The target was large ribosomal subunit protein uL22 from Desulfatibacillum aliphaticivorans. Its site was a mostly helical patch with adjoining loops, and the binder was a 116-residue nanobody (VHH).

Target sequence: MQVKATAKYMRVSPQKVRKVADAVKGKPVEAGLNVLQFMPQKSAAMIAKVIRSAVANAEVGGVDVDDLVIKGVIADQGPTLKRFRARAQGRGARILKRTSHITVVLEQ

Starting nanobody: QLQLVESGGGLVQAGGSLRLSCTASGSTYAMGWFRQGPGKEREFVAVIAVGDGSTYYVDSVKGRFTISRDNAKNTLYLQMNSLKSEDTAVYYCAALHVSDPLRKYWGKGTRVTVSS

A model of the two together, with the target as the first chain:
Amino acid sequence: MQVKATAKYMRVSPQKVRKVADAVKGKPVEAGLNVLQFMPQKSAAMIAKVIRSAVANAEVGGVDVDDLVIKGVIADQGPTLKRFRARAQGRGARILKRTSHITVVLEQ
Amino acid sequence: QLQLVESGGGLVQAGGSLRLSCTASGSTYAMGWFRQGPGKEREFVAVIAVGDGSTYYVDSVKGRFTISRDNAKNTLYLQMNSLKSEDTAVYYCAALHVSDPLRKYWGKGTRVTVSS
Repeated sequence: MQVKATAKYMRVSPQKVRKVADAVKGKPVEAGLNVLQFMPQKSAAMIAKVIRSAVANAEVGGVDVDDLVIKGVIADQGPTLKRFRARAQGRGARILKRTSHITVVLEQ
Repeated sequence: QLQLVESGGGLVQAGGSLRLSCTASGSTYAMGWFRQGPGKEREFVAVIAVGDGSTYYVDSVKGRFTISRDNAKNTLYLQMNSLKSEDTAVYYCAALHVSDPLRKYWGKGTRVTVSS
């Protein structure tokens, strides 16, 4: 039985998410969260939040968190956000910010 | 309060080995190692989860360093093999305490110098 949670439009690149995803793939949920707590990257905190959402979904379905393993962390590229900063006589450059959709899959 | 005491640092030639130890004064959920090289920010090295023994390493040390723990002695180890000059740093033990798992507790550090 699998349970999922997705966080869309996270302001982190998919490459950064995938690099940290390797730290938790295949681990029990509690061990994975403890590993992510040690990691300083912004993406580690983001992944931890998505894991906690997936656990909450599983708990609604009556699944004990102790039975859950992190099957995977999937990063899909989201829209690139355009930031434009205009100045009076000169034009600022467009600033492109990549986003990610982060999906955590837990398995019983 | 959780206290962490590191030992085992020293001077070693490149290619050599060294084992660091860290003894914790109380129960932990996870323990790990960080290091700070000269003029650099403190960086993550490795972590072990106390419950199931799951480990994770930074890419630069994979295959060379092994993190382990002796539950009976409440002691964390880092076996460092095939040492390189870039491994020169102060190595810090860190842990998540059972009563406050959101806060990392830190040791004073132990110095490792790898000579060429």

Numbering is sequential along each chain and follows no antibody scheme. The target site included helical Ala23, Glu30, Ala31, Asn34, Val35, Gln37 and Phe38, and loop residues Lys27, Pro28, Met39 and Pro40. All structures and binding effects were computed, not measured. Each round mutated the parent sequence, meaning the best nanobody up to that point.

## Round 1: A30H/S54Q/Y56W

Binder Ala30 lay against target Phe38, Ser54 against target Lys27, and Tyr56 against target Ala23, Val35 and Met39. With A30H/S54Q/Y56W, predicted binding came out far weaker than for the parent sequence. No reliable pose emerged. Enlarging three contact residues may have crowded the interface, but none could be blamed individually.

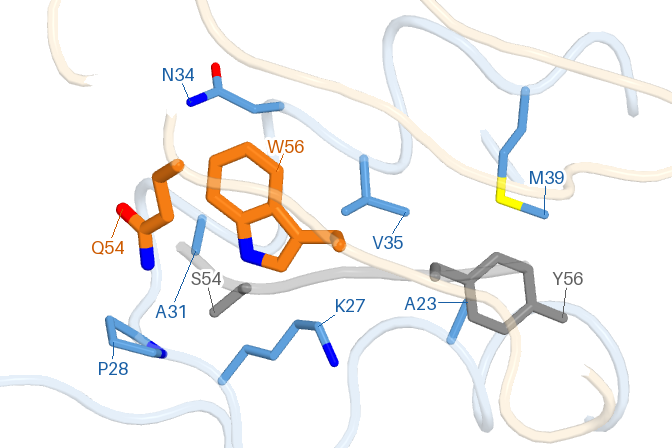
Y56W and S54Q near target Ala23, Lys27, Val35 and Met39, with old side chains gray, new ones orange and target residues blue. Only one of the repeated predictions is pictured each time, with dashes for its possible hydrogen bonds; the text follows the consensus of the predictions, so the two can differ.

## Round 2: Y56F/A94L/L102V

These mutations changed binder Tyr56 again, along with Ala94 and Leu102, which grazed target Phe38 and Gln37, respectively. Y56F/A94L/L102V: a much worse predicted binder. The nanobody could not be placed with confidence, and loss of the tyrosine hydroxyl was not separable from the other changes.

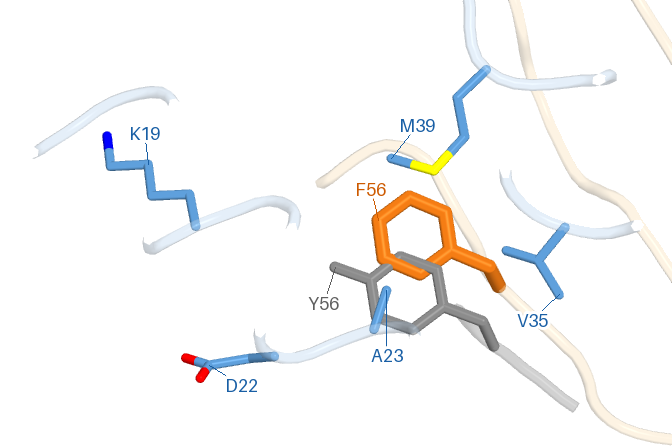
Y56F with target Lys19, Ala23, Val35 and Met39.

## Round 3: G51S

Binder Gly51 had no consistent target contact. The complex with the G51S variant was predicted to bind more tightly than that of the parent sequence, and G51S was carried forward. Ser51 lightly contacted target Glu30 and Ala31. A small polar side chain may have suited this rim, or steadied a backbone that glycine left flexible.

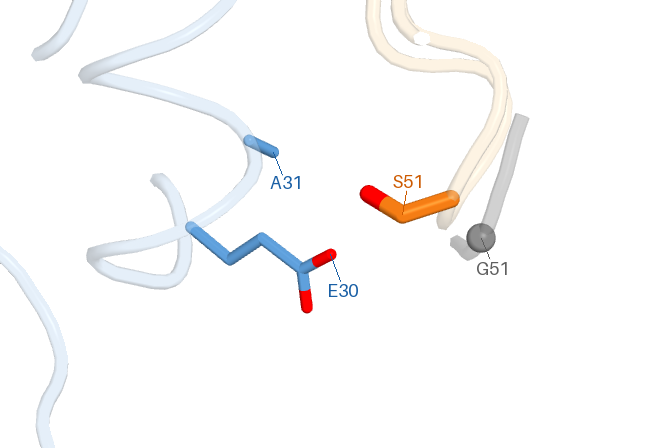
G51S with target Glu30 and Ala31.

## Round 4: A49I

Binder Ala49 sat against target Ala31. With A49I, modelled binding came out far weaker than for the parent sequence. The pose was uncertain, but a close fit between two alanines probably left no room for a branched side chain.

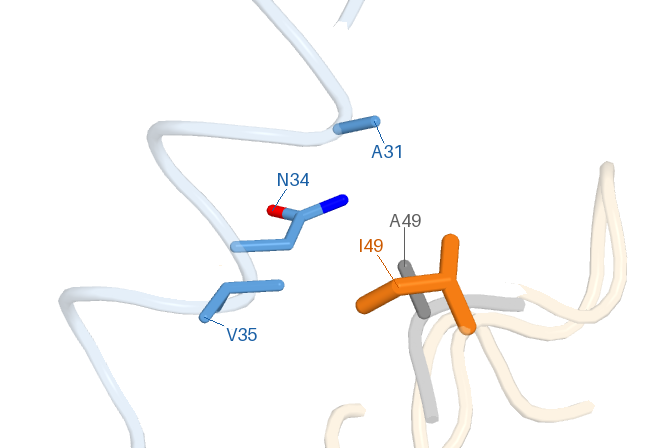
A49I with target Ala31, Asn34 and Val35.

## Round 5: M31L

Binder Met31 only brushed target Phe38. M31L: essentially no change in predicted binding, so methionine stayed. Leucine made the same marginal contact, suggesting that either hydrophobic residue served equally well.

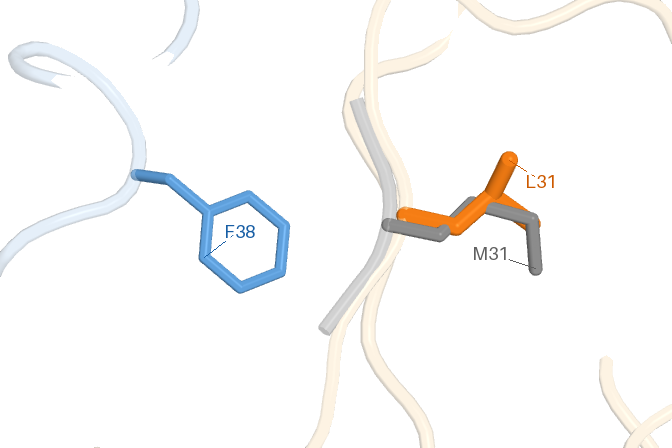
M31L with target Phe38.

## Round 6: Y29F/A94D/L102V

Binder Tyr29 rested on target Asn34 and Ala94 now on target Phe38, while Leu102 skimmed target Gln37. The Y29F/A94D/L102V variant was predicted to bind far less tightly than the parent sequence. It had no dependable pose. Burying aspartate beside an aromatic ring was a plausible cost, though it was not tested alone.

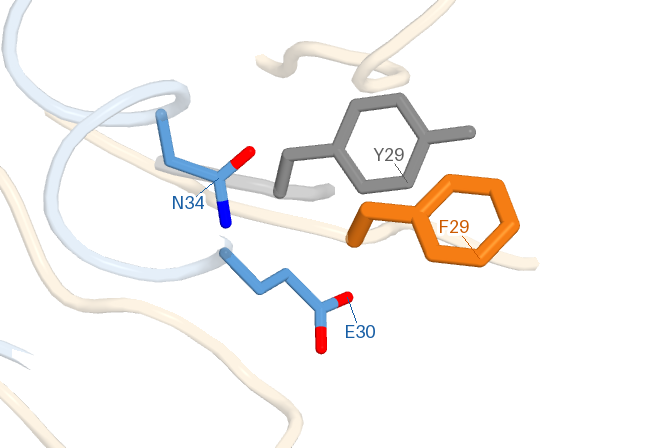
Y29F with target Glu30 and Asn34.

## Round 7: V47M/S54R/L96P

Binder Val47 contacted target Val35 and Phe38, Ser54 met target Lys27, and Leu96 spanned target Asn34, Gln37 and Phe38. With V47M/S54R/L96P, computed binding came out far weaker. The arrangement was unresolved. Disturbed packing around Phe38 and repulsion between arginine and Lys27 could both have contributed.

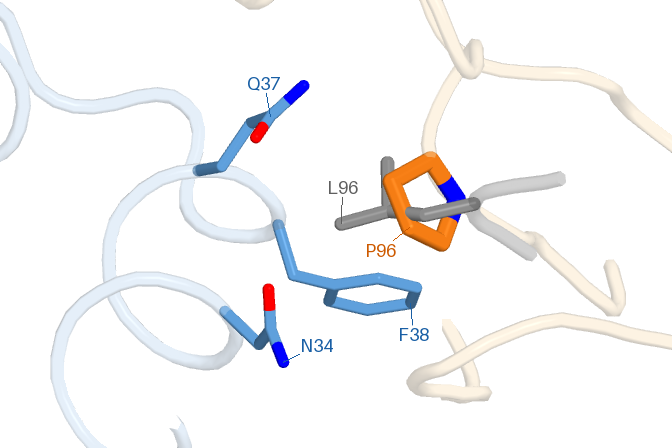
L96P laid onto the earlier design's pose, with target Asn34, Gln37 and Phe38.

## Round 8: S54Y

Binder Ser54, beside target Lys27, was next mutated alone. S54Y: a much worse binder by prediction. No trustworthy pose was found, and the ring was probably too large for the space serine occupied.

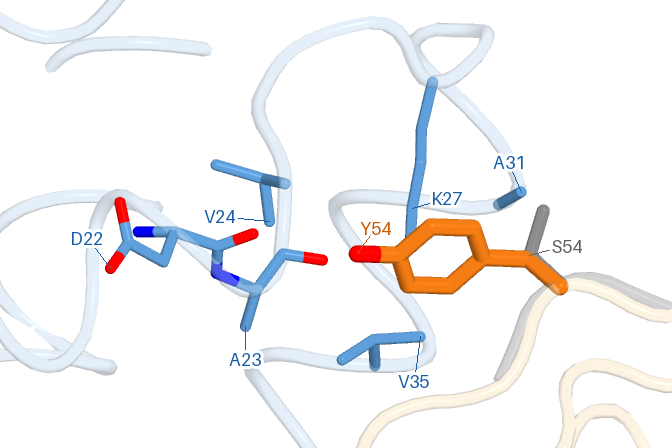
S54Y laid onto the earlier design's pose, with target Ala23, Lys27, Ala31 and Val35.

## Round 9: L96P

Binder Leu96 lay across target Asn34, Gln37 and Phe38. The L96P variant was predicted to bind less tightly than the parent sequence. Proline kept only the Phe38 contact. Target Gln37 gained a hydrogen bond from binder Tyr29 but lost one to the backbone of binder Pro101. Proline's shorter reach and constrained backbone likely outweighed the new bond.

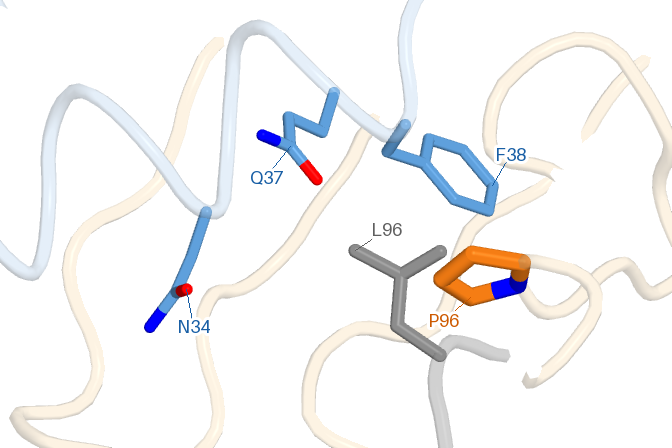
L96P with target Asn34, Gln37 and Phe38.

## Round 10: S51N/T55Q/Y56M

Binder Ser51 grazed target Glu30 and Ala31, and Thr55 grazed target Lys27. Binder Tyr56 hydrogen-bonded to the target's Lys19 backbone and contacted its Ala23 and Met39. With S51N/T55Q/Y56M, predicted binding came out far weaker. Without a reliable pose, contacts could not explain the loss.

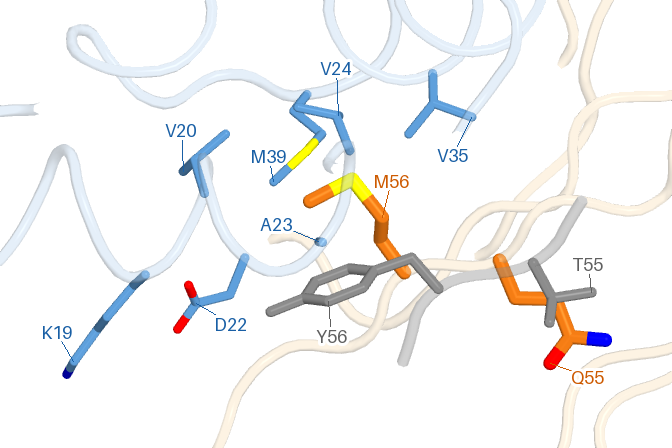
Y56M and T55Q with target Lys19, Ala23, Val35 and Met39.

## Round 11: Y56I

Binder Tyr56 still bonded to the target's Lys19 backbone and leaned on its Ala23 and Met39. Y56I: a better predicted binder, which became the parent sequence. Isoleucine gave up that hydrogen bond but contacted target Ala23, Lys27, Val35 and Met39, and binder Thr55 regained a backbone hydrogen bond to Lys27 present in the starting design. A compact, branched hydrophobe apparently fitted this largely nonpolar surface better than the long ring.

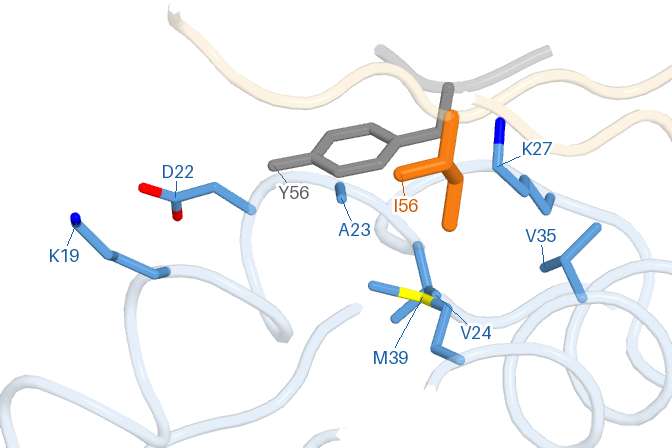
Y56I with target Lys19, Ala23, Lys27, Val35 and Met39.

## Round 12: A49Y/T55Y/A94R

Binder Ala49 faced target Ala31, Thr55 held its backbone bond to target Lys27, and Ala94 abutted target Phe38. The A49Y/T55Y/A94R variant was modelled as binding far less tightly than the parent sequence. Its placement was uncertain. Crowding was plausible, as with A49I, but the three effects were entangled.

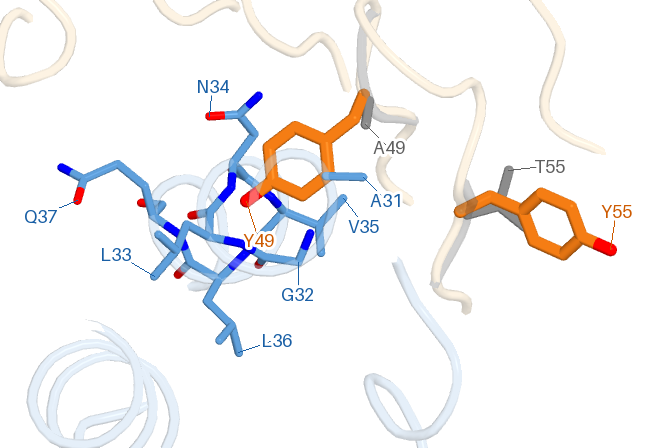
A49Y and T55Y laid onto the earlier design's pose, with target Ala31, Asn34 and Val35.

## Round 13: S54I

Binder Ser54 rested against target Lys27. With S54I, predicted binding came out far weaker than for the parent sequence. Isoleucine additionally reached target Ala31 and Val35, and binder Leu96 picked up target Asn34. However, target Lys27 lost its bond to binder Thr55 and its contact with Ile56, and binder Phe34 left target Pro40. The added bulk seemed to shift the nanobody out of a better fit.

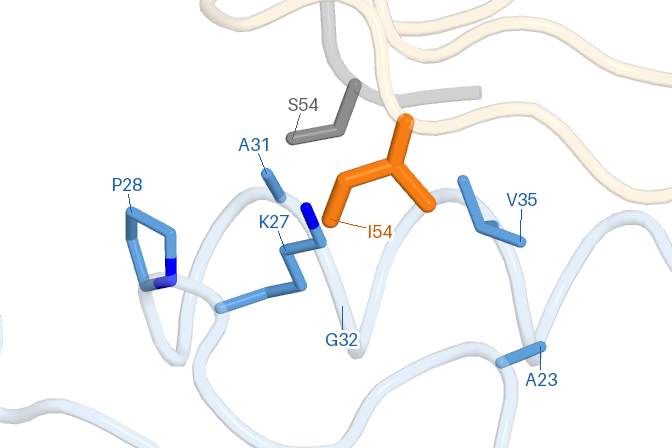
S54I with target Lys27, Ala31 and Val35.

## Round 14: G32F/S51F/D52E

All three binder residues made only light contacts: Gly32 with target Phe38, Ser51 with target Glu30, Ala31 and Asn34, and Asp52 with target Pro28 and Ala31. G32F/S51F/D52E: a far worse computed binder. No convincing pose remained, perhaps because the new rings could not be accommodated.

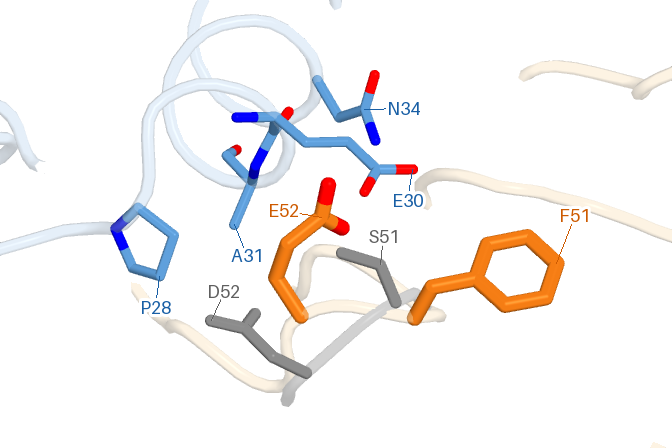
S51F and D52E laid onto the earlier design's pose, with target Pro28, Glu30, Ala31 and Asn34.

## Round 15: Y29V/P101K/L102T

Binder Tyr29 lay on target Asn34, while Pro101 and Leu102 skimmed target Gln37. The Y29V/P101K/L102T variant was predicted to bind more tightly than the parent sequence, and all three mutations were kept. Val29 retained the Asn34 contact, Lys101 brushed Asn34 and Gln37, and Thr102 brushed Gln37. Polar residues may have suited this amide-rich edge, but the contacts changed too little to explain the gain or credit one mutation.

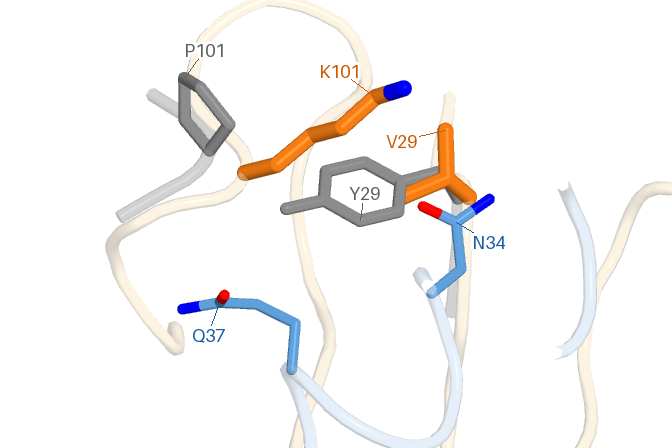
Y29V and P101K with target Asn34 and Gln37.

## Round 16: V47Y

Binder Val47 nestled against target Val35 and Phe38. With V47Y, modelled binding came out far weaker. Tyrosine kept both partners, binder Leu96 gained target Asn34, and binder Lys104 bonded to the target's Gln37 backbone. Yet binder Val29 and Ala30 lost Asn34, and binder Phe34 lost target Pro40, suggesting that the ring displaced the surrounding interface.

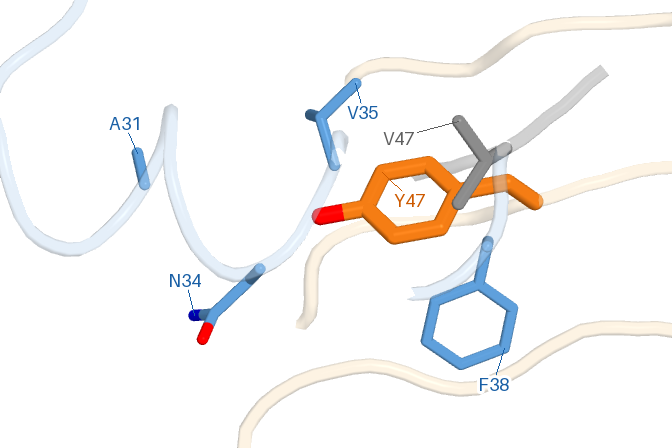
V47Y with target Ala31, Asn34, Val35 and Phe38.

## Round 17: G32I

Binder Gly32 made glancing contact with target Phe38. G32I: a much worse predicted binder. The pose was unreliable, but glycine's lack of a side chain may have left space that the target ring needed.

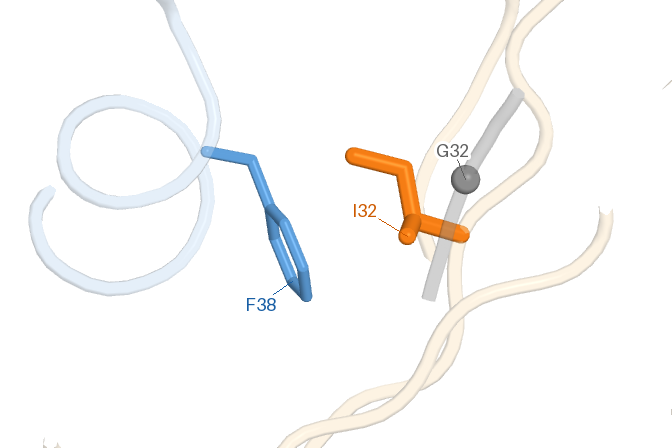
G32I with target Phe38.

## Best design and target preferences

The best design came from round 15 and carried Y29V/G51S/Y56I/P101K/L102T. It was predicted to bind far better than the starting nanobody, with a confidently modelled interface.

Final sequence: QLQLVESGGGLVQAGGSLRLSCTASGSTVAMGWFRQGPGKEREFVAVIAVSDGSTIYVDSVKGRFTISRDNAKNTLYLQMNSLKSEDTAVYYCAALHVSDKTRKYWGKGTRVTVSS

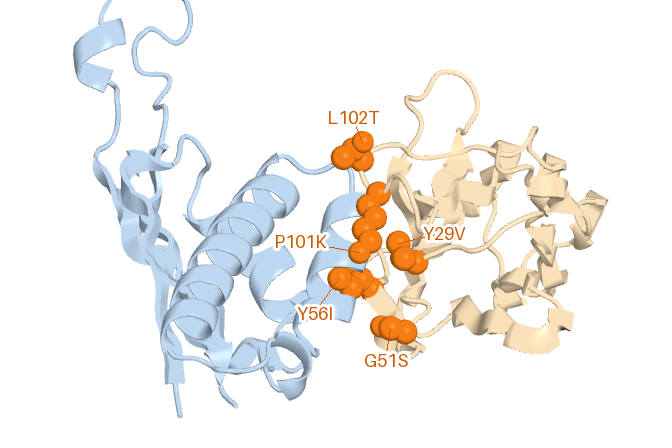
The final complex, with the target pale blue, the binder pale orange and side chains that differ from the start as orange spheres.

The predictions favored a close hydrophobic enclosure of target Phe38 by binder Phe34, Phe44, Val47, Ala94 and Leu96, with Lys104 adding packing and a hydrogen bond to the target backbone. They also favored isoleucine at binder position 56, against target Ala23, Val35 and Met39, alongside the backbone bond between binder Thr55 and target Lys27. Small residues suited the neighboring binder positions, with alanine at 49 and serine at 51 and 54. Along target Asn34 and Gln37, binder Val29, Lys101 and Thr102 were favored as a set.

The changes to avoid, by these predictions, were added bulk at binder positions 32, 47, 49 and 54, and proline at 96. Larger or charged residues at 94 were also suspect, though tried only in combinations. New contacts did not make up for disturbing the surrounding fit.